# Mutations in a minibinder designed against DinB

The target was the damage-inducible protein DinB.

Target sequence: MTPSDSPRAHPLAAHFTAMARNNAWSNLRLYRACLTLTDAAFAERRVSFFPSLQLTLNHILLVDRYYFDALIGGGEGLTIFDNELPYPRAADLWDAQARSDQQLLAFCESLADADLRREVQIDRGPAVGVQREDVGSVLPHVFIHQIHHRGQVHAMLSGTSAAPPQLDEFFLAADAPLRAAELRDLERMRGPRWAALP

Starting binder sequence: SIFDEFFDLEREEDDDGSIRVIIKAPGGLVIDAEVDKDNKLTIRVYNADDEDFYISERTFQVKIPLTLDELRKLVFYLTFI

Modelled complex:
Amino acid sequence: MTPSDSPRAHPLAAHFTAMARNNAWSNLRLYRACLTLTDAAFAERRVSFFPSLQLTLNHILLVDRYYFDALIGGGEGLTIFDNELPYPRAADLWDAQARSDQQLLAFCESLADADLRREVQIDRGPAVGVQREDVGSVLPHVFIHQIHHRGQVHAMLSGTSAAPPQLDEFFLAADAPLRAAELRDLERMRGPRWAALP
Amino acid sequence: SIFDEFFDLEREEDDDGSIRVIIKAPGGLVIDAEVDKDNKLTIRVYNADDEDFYISERTFQVKIPLTLDELRKLVFYLTFI
Repeated sequence: MTPSDSPRAHPLAAHFTAMARNNAWSNLRLYRACLTLTDAAFAERRVSFFPSLQLTLNHILLVDRYYFDALIGGGEGLTIFDNELPYPRAADLWDAQARSDQQLLAFCESLADADLRREVQIDRGPAVGVQREDVGSVLPHVFIHQIHHRGQVHAMLSGTSAAPPQLDEFFLAADAPLRAAELRDLERMRGPRWAALP
Repeated sequence: SIFDEFFDLEREEDDDGSIRVIIKAPGGLVIDAEVDKDNKLTIRVYNADDEDFYISERTFQVKIPLTLDELRKLVFYLTFI
């Protein structure tokens, strides 16, 4: 009997793949709005903890890179934060975020449920040391961090010429027509490194 | 760092070698991180209007001294803000 012959629980790894797809879709919508702004508007001081679209979106990328490095055992650790504004311009930042989102999605697609218990060593530097977590804890931490800061970006867009996009149309079946264009764009881009992105 | 231009940051170093970074966010929220002379890191979040009421407080023992810039980076990138 193959696994397809019986009722199945929805595997937890598949939920992380869905969250990674949602993450890429949400960033595509937000960045399309941000890309209509001038460089000055993108960098303008606004009311938020990281006080511009530019700073908040660079912070998301840097933290994504930090945890992805930990997930793959890449060994970069805190050196990722040596340059705290790697992409001052929205177009360059979107290109970097899109590549990061594709890497995270590919990582999640590679997971089986057993992989979720694998230890992740998070290098907090010599003063704090290595924090030991597992894949199943790090992934939701990254996704929640992204959602938290995308909410700040969405709020700041209300003060710009760019309308904040709807971000809640990804999971519910009734909303399928509303999310479809960006899903098709992402499926096309998923191949060679988002080469078709602007 | 570039963040010095955009954030309301205070840096303090006391005679006993303890260090402190205070980050003031919009709406009066304060993140206050201190490493004392015994290498005990305390991160407190409070409202500027009521500095004695901590919304949250976390304490860690650090193994070696931090610089002020390392303490700021720890707060910015390794805690949820």

All structures and binding effects described here were predicted by computation, not measured in a laboratory.

## Trial 1: F3→W and V62→Y

The call for F3→W with V62→Y was that predicted binding fell sharply from the starting design. Binder F3, in the first helix, had rested against target L55 and E84, and V62, in the fifth strand, against target A127. Both replacements were larger and may have crowded these sites, but the variant could not be placed reliably.

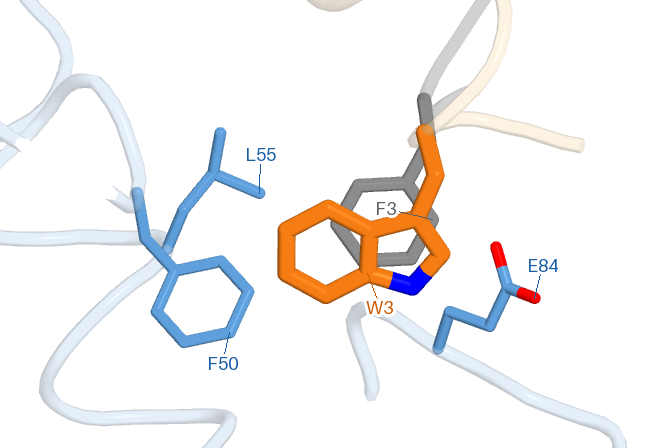
F3→W near target F50, L55 and E84, with the old side chain gray, the new one orange and target residues blue. The close-ups each come from a single predicted structure, whose polar contacts are dashed; some don't hold up in repeat predictions, and the text doesn't count them.

## Trial 2: L66→N and F80→I

L66→N with F80→I was expected to weaken the complex greatly. Both were loop residues: L66 had contacted target A127, and F80 target I144, H145 and H148. No dependable binding mode emerged. A polar amide at 66 or the β-branched side chain at 80 might have fitted these surfaces poorly.

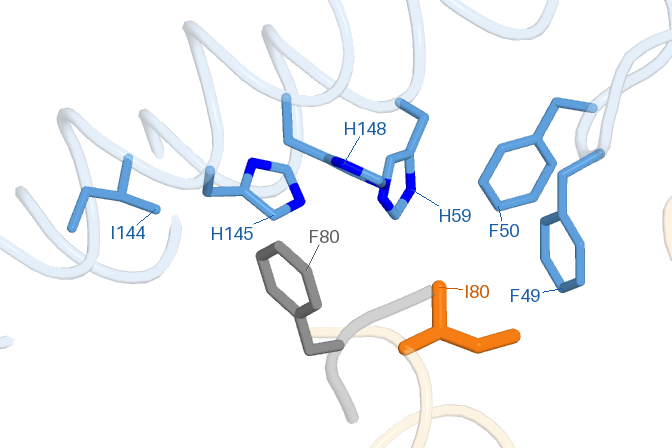
F80→I near target F49, H59, I144, H145 and H148.

## Trial 3: I2→W and F80→I

The variant with I2→W and F80→I, set against the running best, was a weaker predicted binder. I2, in the first helix, had touched target L85; the new contacts were uncertain. F80→I had now appeared in two unfavorable pairs, which cast suspicion on it without isolating its effect.

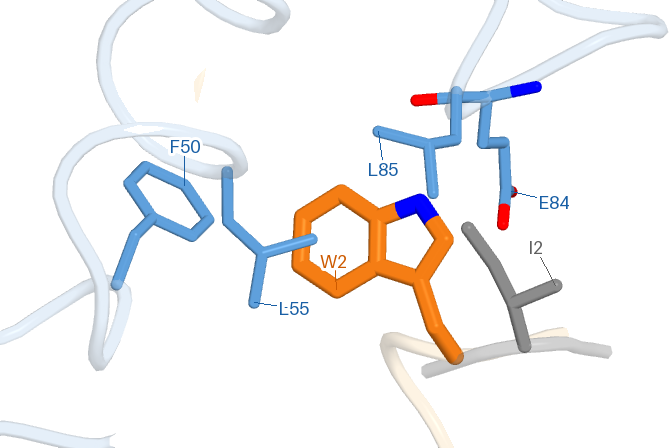
I2→W near target F50, L55, E84 and L85.

## Trial 4: F7→Y and Y77→L

For F7→Y with Y77→L, predicted binding was down. Binder loop residue F7 had lain against target F49, F50 and P51. Y77, in the second helix, had contacted target H59, F81 and E84, hydrogen-bonding to E84. Leucine could supply neither that bond nor a ring, a possible cost, although the model gave no trustworthy arrangement.

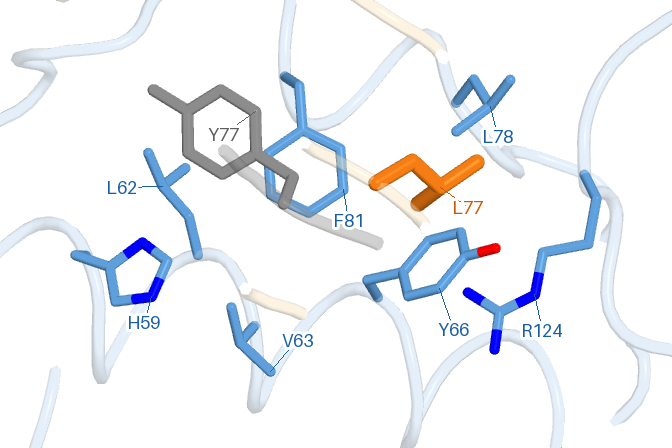
Y77→L near target H59, Y66, L78 and F81.

## Trial 5: I81→E

I81→E was expected to weaken the complex. The binder's C-terminal isoleucine had contacted target F49 and formed a backbone hydrogen bond with target H148. The variant's placement was uncertain, but this single mutation suggested that a charged side chain was a poor substitute for a hydrocarbon beside the target's aromatic surface.

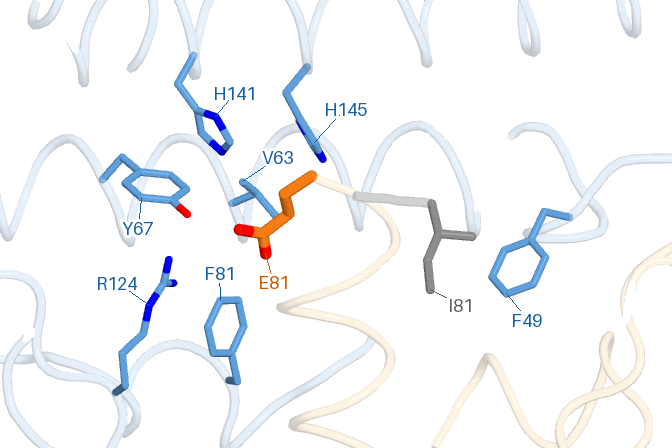
I81→E, laid onto the earlier design's pose, near target F49, V63, Y67, F81 and H141.

## Trial 6: F7→I and L74→M

The variant with F7→I and L74→M was predicted to bind far more weakly than the running best. One mutation removed the ring facing target F49, F50 and P51; the other put a more flexible side chain in the second helix, against target V128. Either might have loosened the fit, but no reliable complex was available to show how.

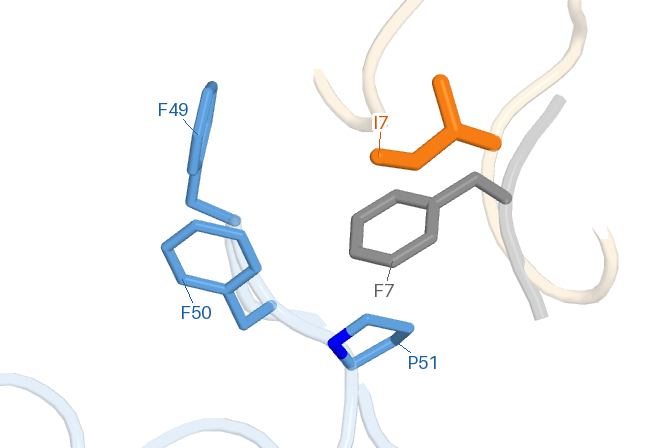
F7→I near target F49, F50 and P51.

## Trial 7: I31→P and I64→T

The call for I31→P with I64→T was lower predicted binding. I31, in the third strand, had met target F49, and loop residue I64 had met target P126 and A127. Proline tends to disrupt strands, and threonine offers less nonpolar surface. Both explanations remained inferences, since the variant's position was unresolved.

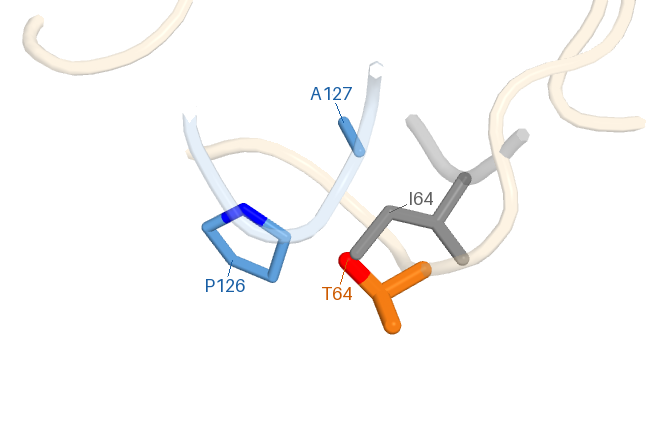
I64→T near target P126 and A127.

## Trial 8: I31→E and Y77→M

I31→E with Y77→M was expected to weaken the complex. Glutamate introduced charge where the binder had touched target F49, and methionine lacked the hydroxyl for bonding to target E84. The new contacts could not be established. Positions 31 and 77 had each been changed twice with unfavorable predictions, though never alone.

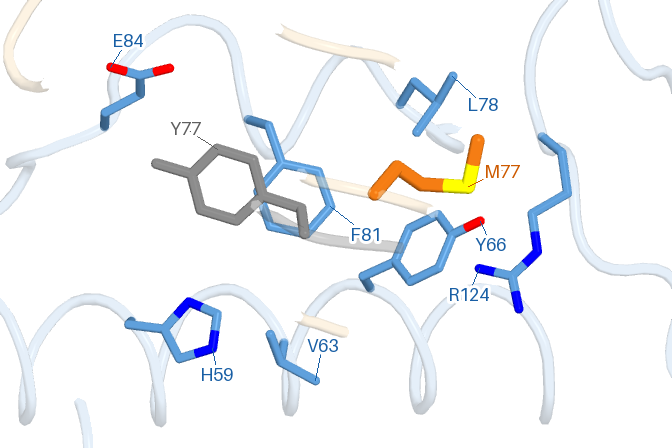
Y77→M near target H59, F81 and E84.

## Trial 9: V62→I and K73→Y

The variant with V62→I and K73→Y was a much weaker predicted binder than the running best. V62 had contacted target A127, while K73, in the second helix, had only grazed target F81, D82 and E84. With no credible model of the new complex, the contacts did not explain so large a drop.

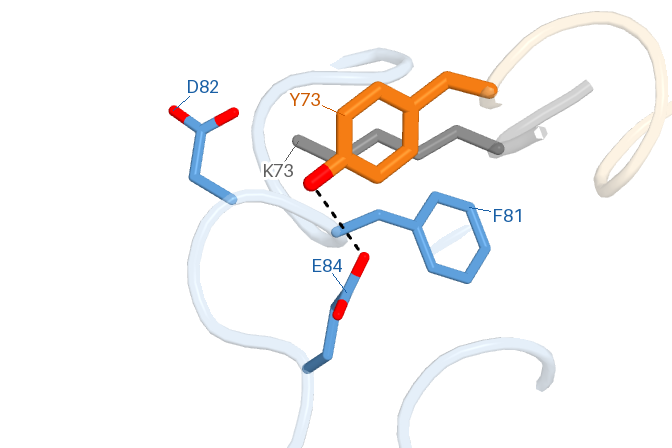
K73→Y near target F81, D82 and E84.

## Trial 10: F7→Y and L29→E

For F7→Y with L29→E, predicted binding was up, and the pair entered the running best. Binder Y7 kept its contact with target F49 and added a hydrogen bond to that residue's backbone, though it left F50 and P51. In the third strand, L29 had made no consistent target contact, and E29 just brushed F49.

The binder also shifted. I2 exchanged target L85 for F50 and a backbone hydrogen bond to E84, and K63 reached target V128, while F3 lost target E84 and I23 lost target F49. The tyrosine hydroxyl plausibly helped, but F7→Y had also been part of the weaker pair in trial 4, so it could not be credited alone.

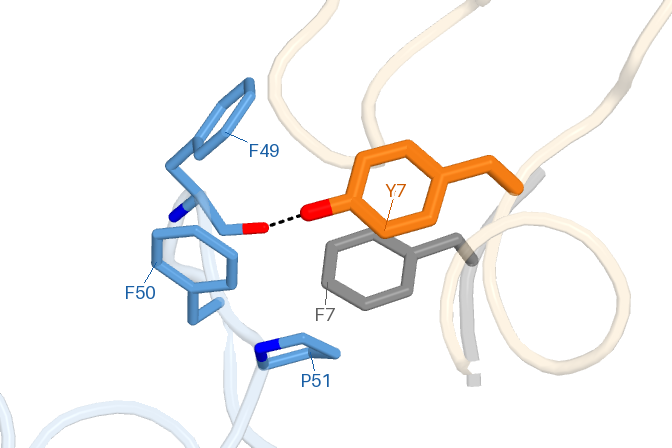
F7→Y near target F49, F50 and P51.

## Trial 11: I2→W and V62→L

I2→W with V62→L was expected to leave binding essentially unchanged, and neither was kept. W2 retained target F50 and gained P51 and L55, but gave up E84 and its backbone hydrogen bond. L62 sat more firmly against target A127 than valine now did. Binder A25 and I31 lost target F49, and F6 lost its bond to target R45, so gains and losses may have cancelled.

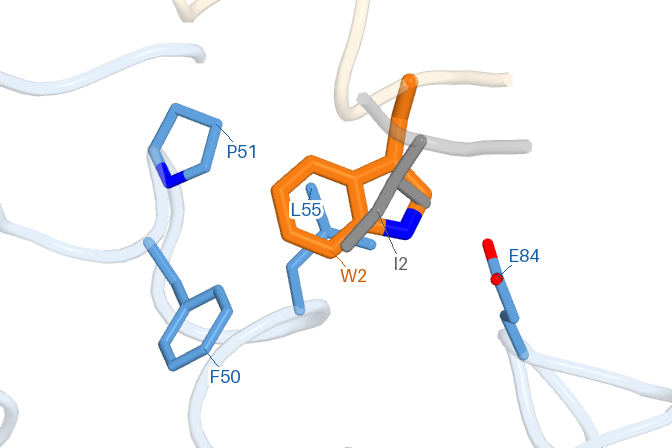
I2→W near target F50, P51, L55 and E84.

## Trial 12: F60→I

The F60→I variant, set against the running best, was a weaker predicted binder. This fifth-strand position was peripheral: phenylalanine skimmed target Q131, and isoleucine skimmed target V128. However, binder L78 lost its contacts with target R124 and V128, suggesting that the ring had helped indirectly, perhaps by supporting the binder's own packing.

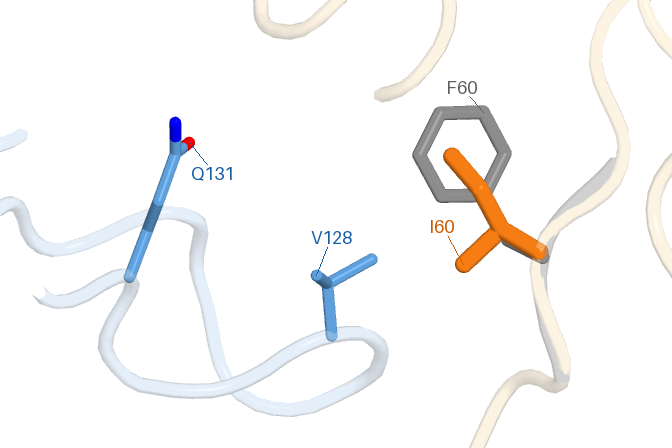
F60→I near target V128 and Q131.

## Trial 13: F6→Y and G27→N

The call for F6→Y with G27→N was a large rise in predicted binding, and both were carried forward. In the first helix, Y6 kept target P51 and L55 and lay against R45, replacing a backbone hydrogen bond to it. Loop residue G27 had lacked a lasting contact, whereas N27 reached target S48 and F49.

Binder S1 gained a hydrogen bond to target E84, I2 reached target L55 and Y7 regained target P51, although binder L78 lost target R124. Fuller coverage of the target's R45–P51 loop was a likely benefit, but the two mutations were not separated.

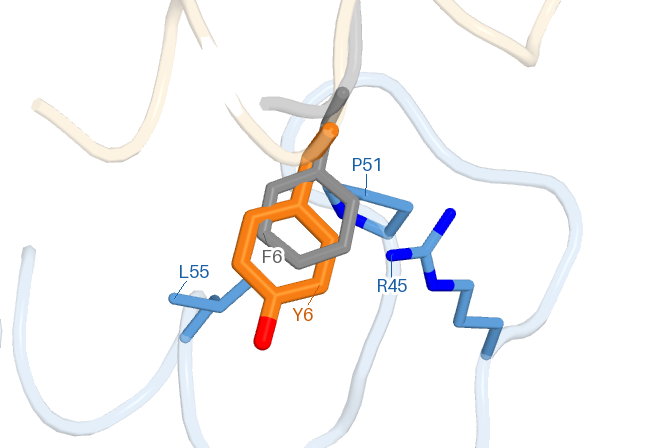
F6→Y near target R45, P51 and L55.

## Trial 14: F80→L

F80→L was expected to strengthen the complex and joined the running best. By this stage, binder F80 contacted target F49 and made a backbone hydrogen bond to target H59. L80 did the same, so the contacts did not explain the gain. Leucine may have fitted the space better while staying hydrophobic and avoiding the β-branch of the isoleucine tried earlier.

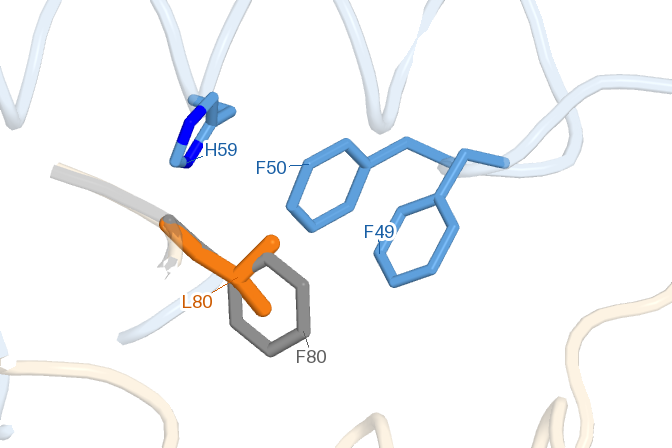
F80→L near target F49, F50 and H59.

## Trial 15: I55→G and V62→L

The variant with I55→G and V62→L was predicted to bind far more weakly than the running best. Both residues lay in the fifth strand, where V62 touched target A127 and I55 made no regular target contact. The variant could not be positioned with confidence. V62→L had been tolerated in trial 11, albeit in another background, so glycine destabilizing the strand seemed the likelier cause.

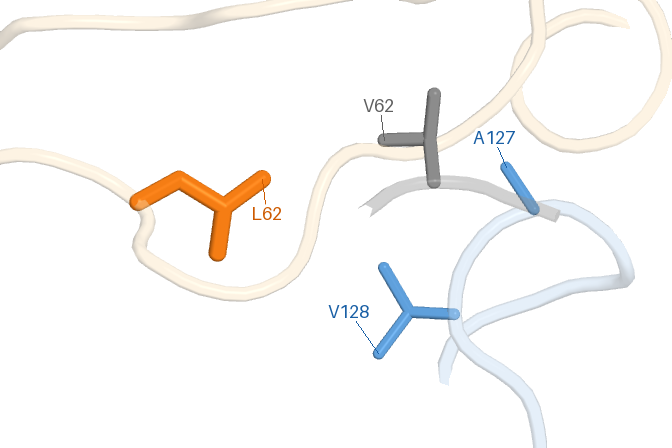
V62→L, laid onto the earlier design's pose, near target A127 and V128.

## Trial 16: D69→E and L80→T

For D69→E with L80→T, predicted binding was sharply down. Position 69, in the second helix, made no persistent target contact with either residue. T80 kept the target F49 and H59 interactions, adding F50 and a backbone hydrogen bond to H145. Nearby, binder F76 traded target H59 and F81 for F50, and Y77 gained target F81 but lost its backbone bond to target R124. The small, polar, β-branched threonine may have unsettled this segment, although D69→E could not be excluded.

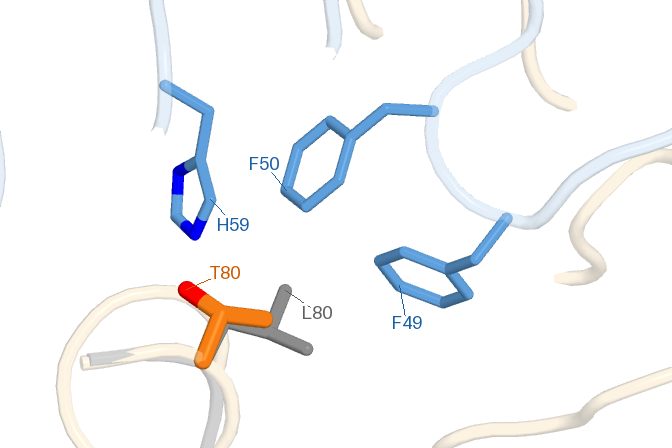
L80→T near target F49, F50 and H59.

## Final design

The overall best design came from trial 14 and carried F6→Y, F7→Y, G27→N, L29→E and F80→L. It was predicted to bind far better than the starting design, and its interface was modelled with confidence.

Final binder sequence: SIFDEYYDLEREEDDDGSIRVIIKAPNGEVIDAEVDKDNKLTIRVYNADDEDFYISERTFQVKIPLTLDELRKLVFYLTLI

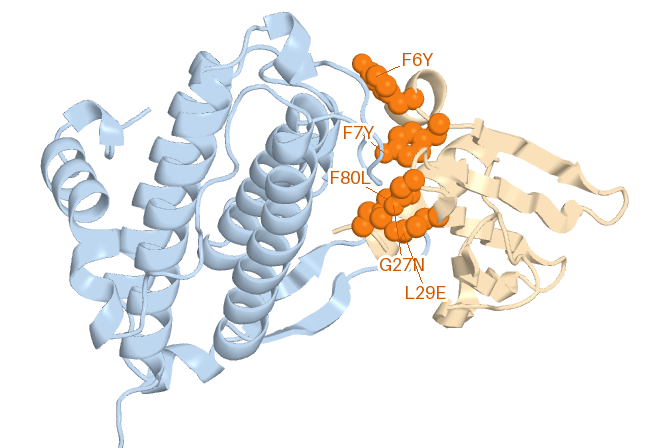
The whole final complex, with the target pale blue, the binder pale orange and side chains that differ from the start as orange spheres.

## What the predictions favored against DinB

The predictions favored surrounding target F49 and its loop. Binder Y7, A25, N27, E29, I31 and L80 all contacted F49, while Y6 and P26 covered target P51. The best design had tyrosines at 6 and 7, the latter bonding to the target backbone, and polar residues at 27 and 29, though these were adopted only in pairs. Binder S1 and I2 added hydrogen bonds to target E84.

At target P126–V128, the favored design kept aliphatic side chains at binder 62, 64, 66, 74 and 78, with K63 hydrogen-bonding to the target backbone. Aromatic binder F76 met target H59 and F81, and Y77 met target L78. The C-terminus was best left hydrophobic, with leucine preferred to phenylalanine at 80 and I81 against target V63, Y66 and F81.

Single mutations argued against glutamate at 81 and isoleucine at 60. Paired mutations argued more tentatively against isoleucine or threonine at 80, losing the rings at 7 or 77, charge at 31, and proline or glycine within strands.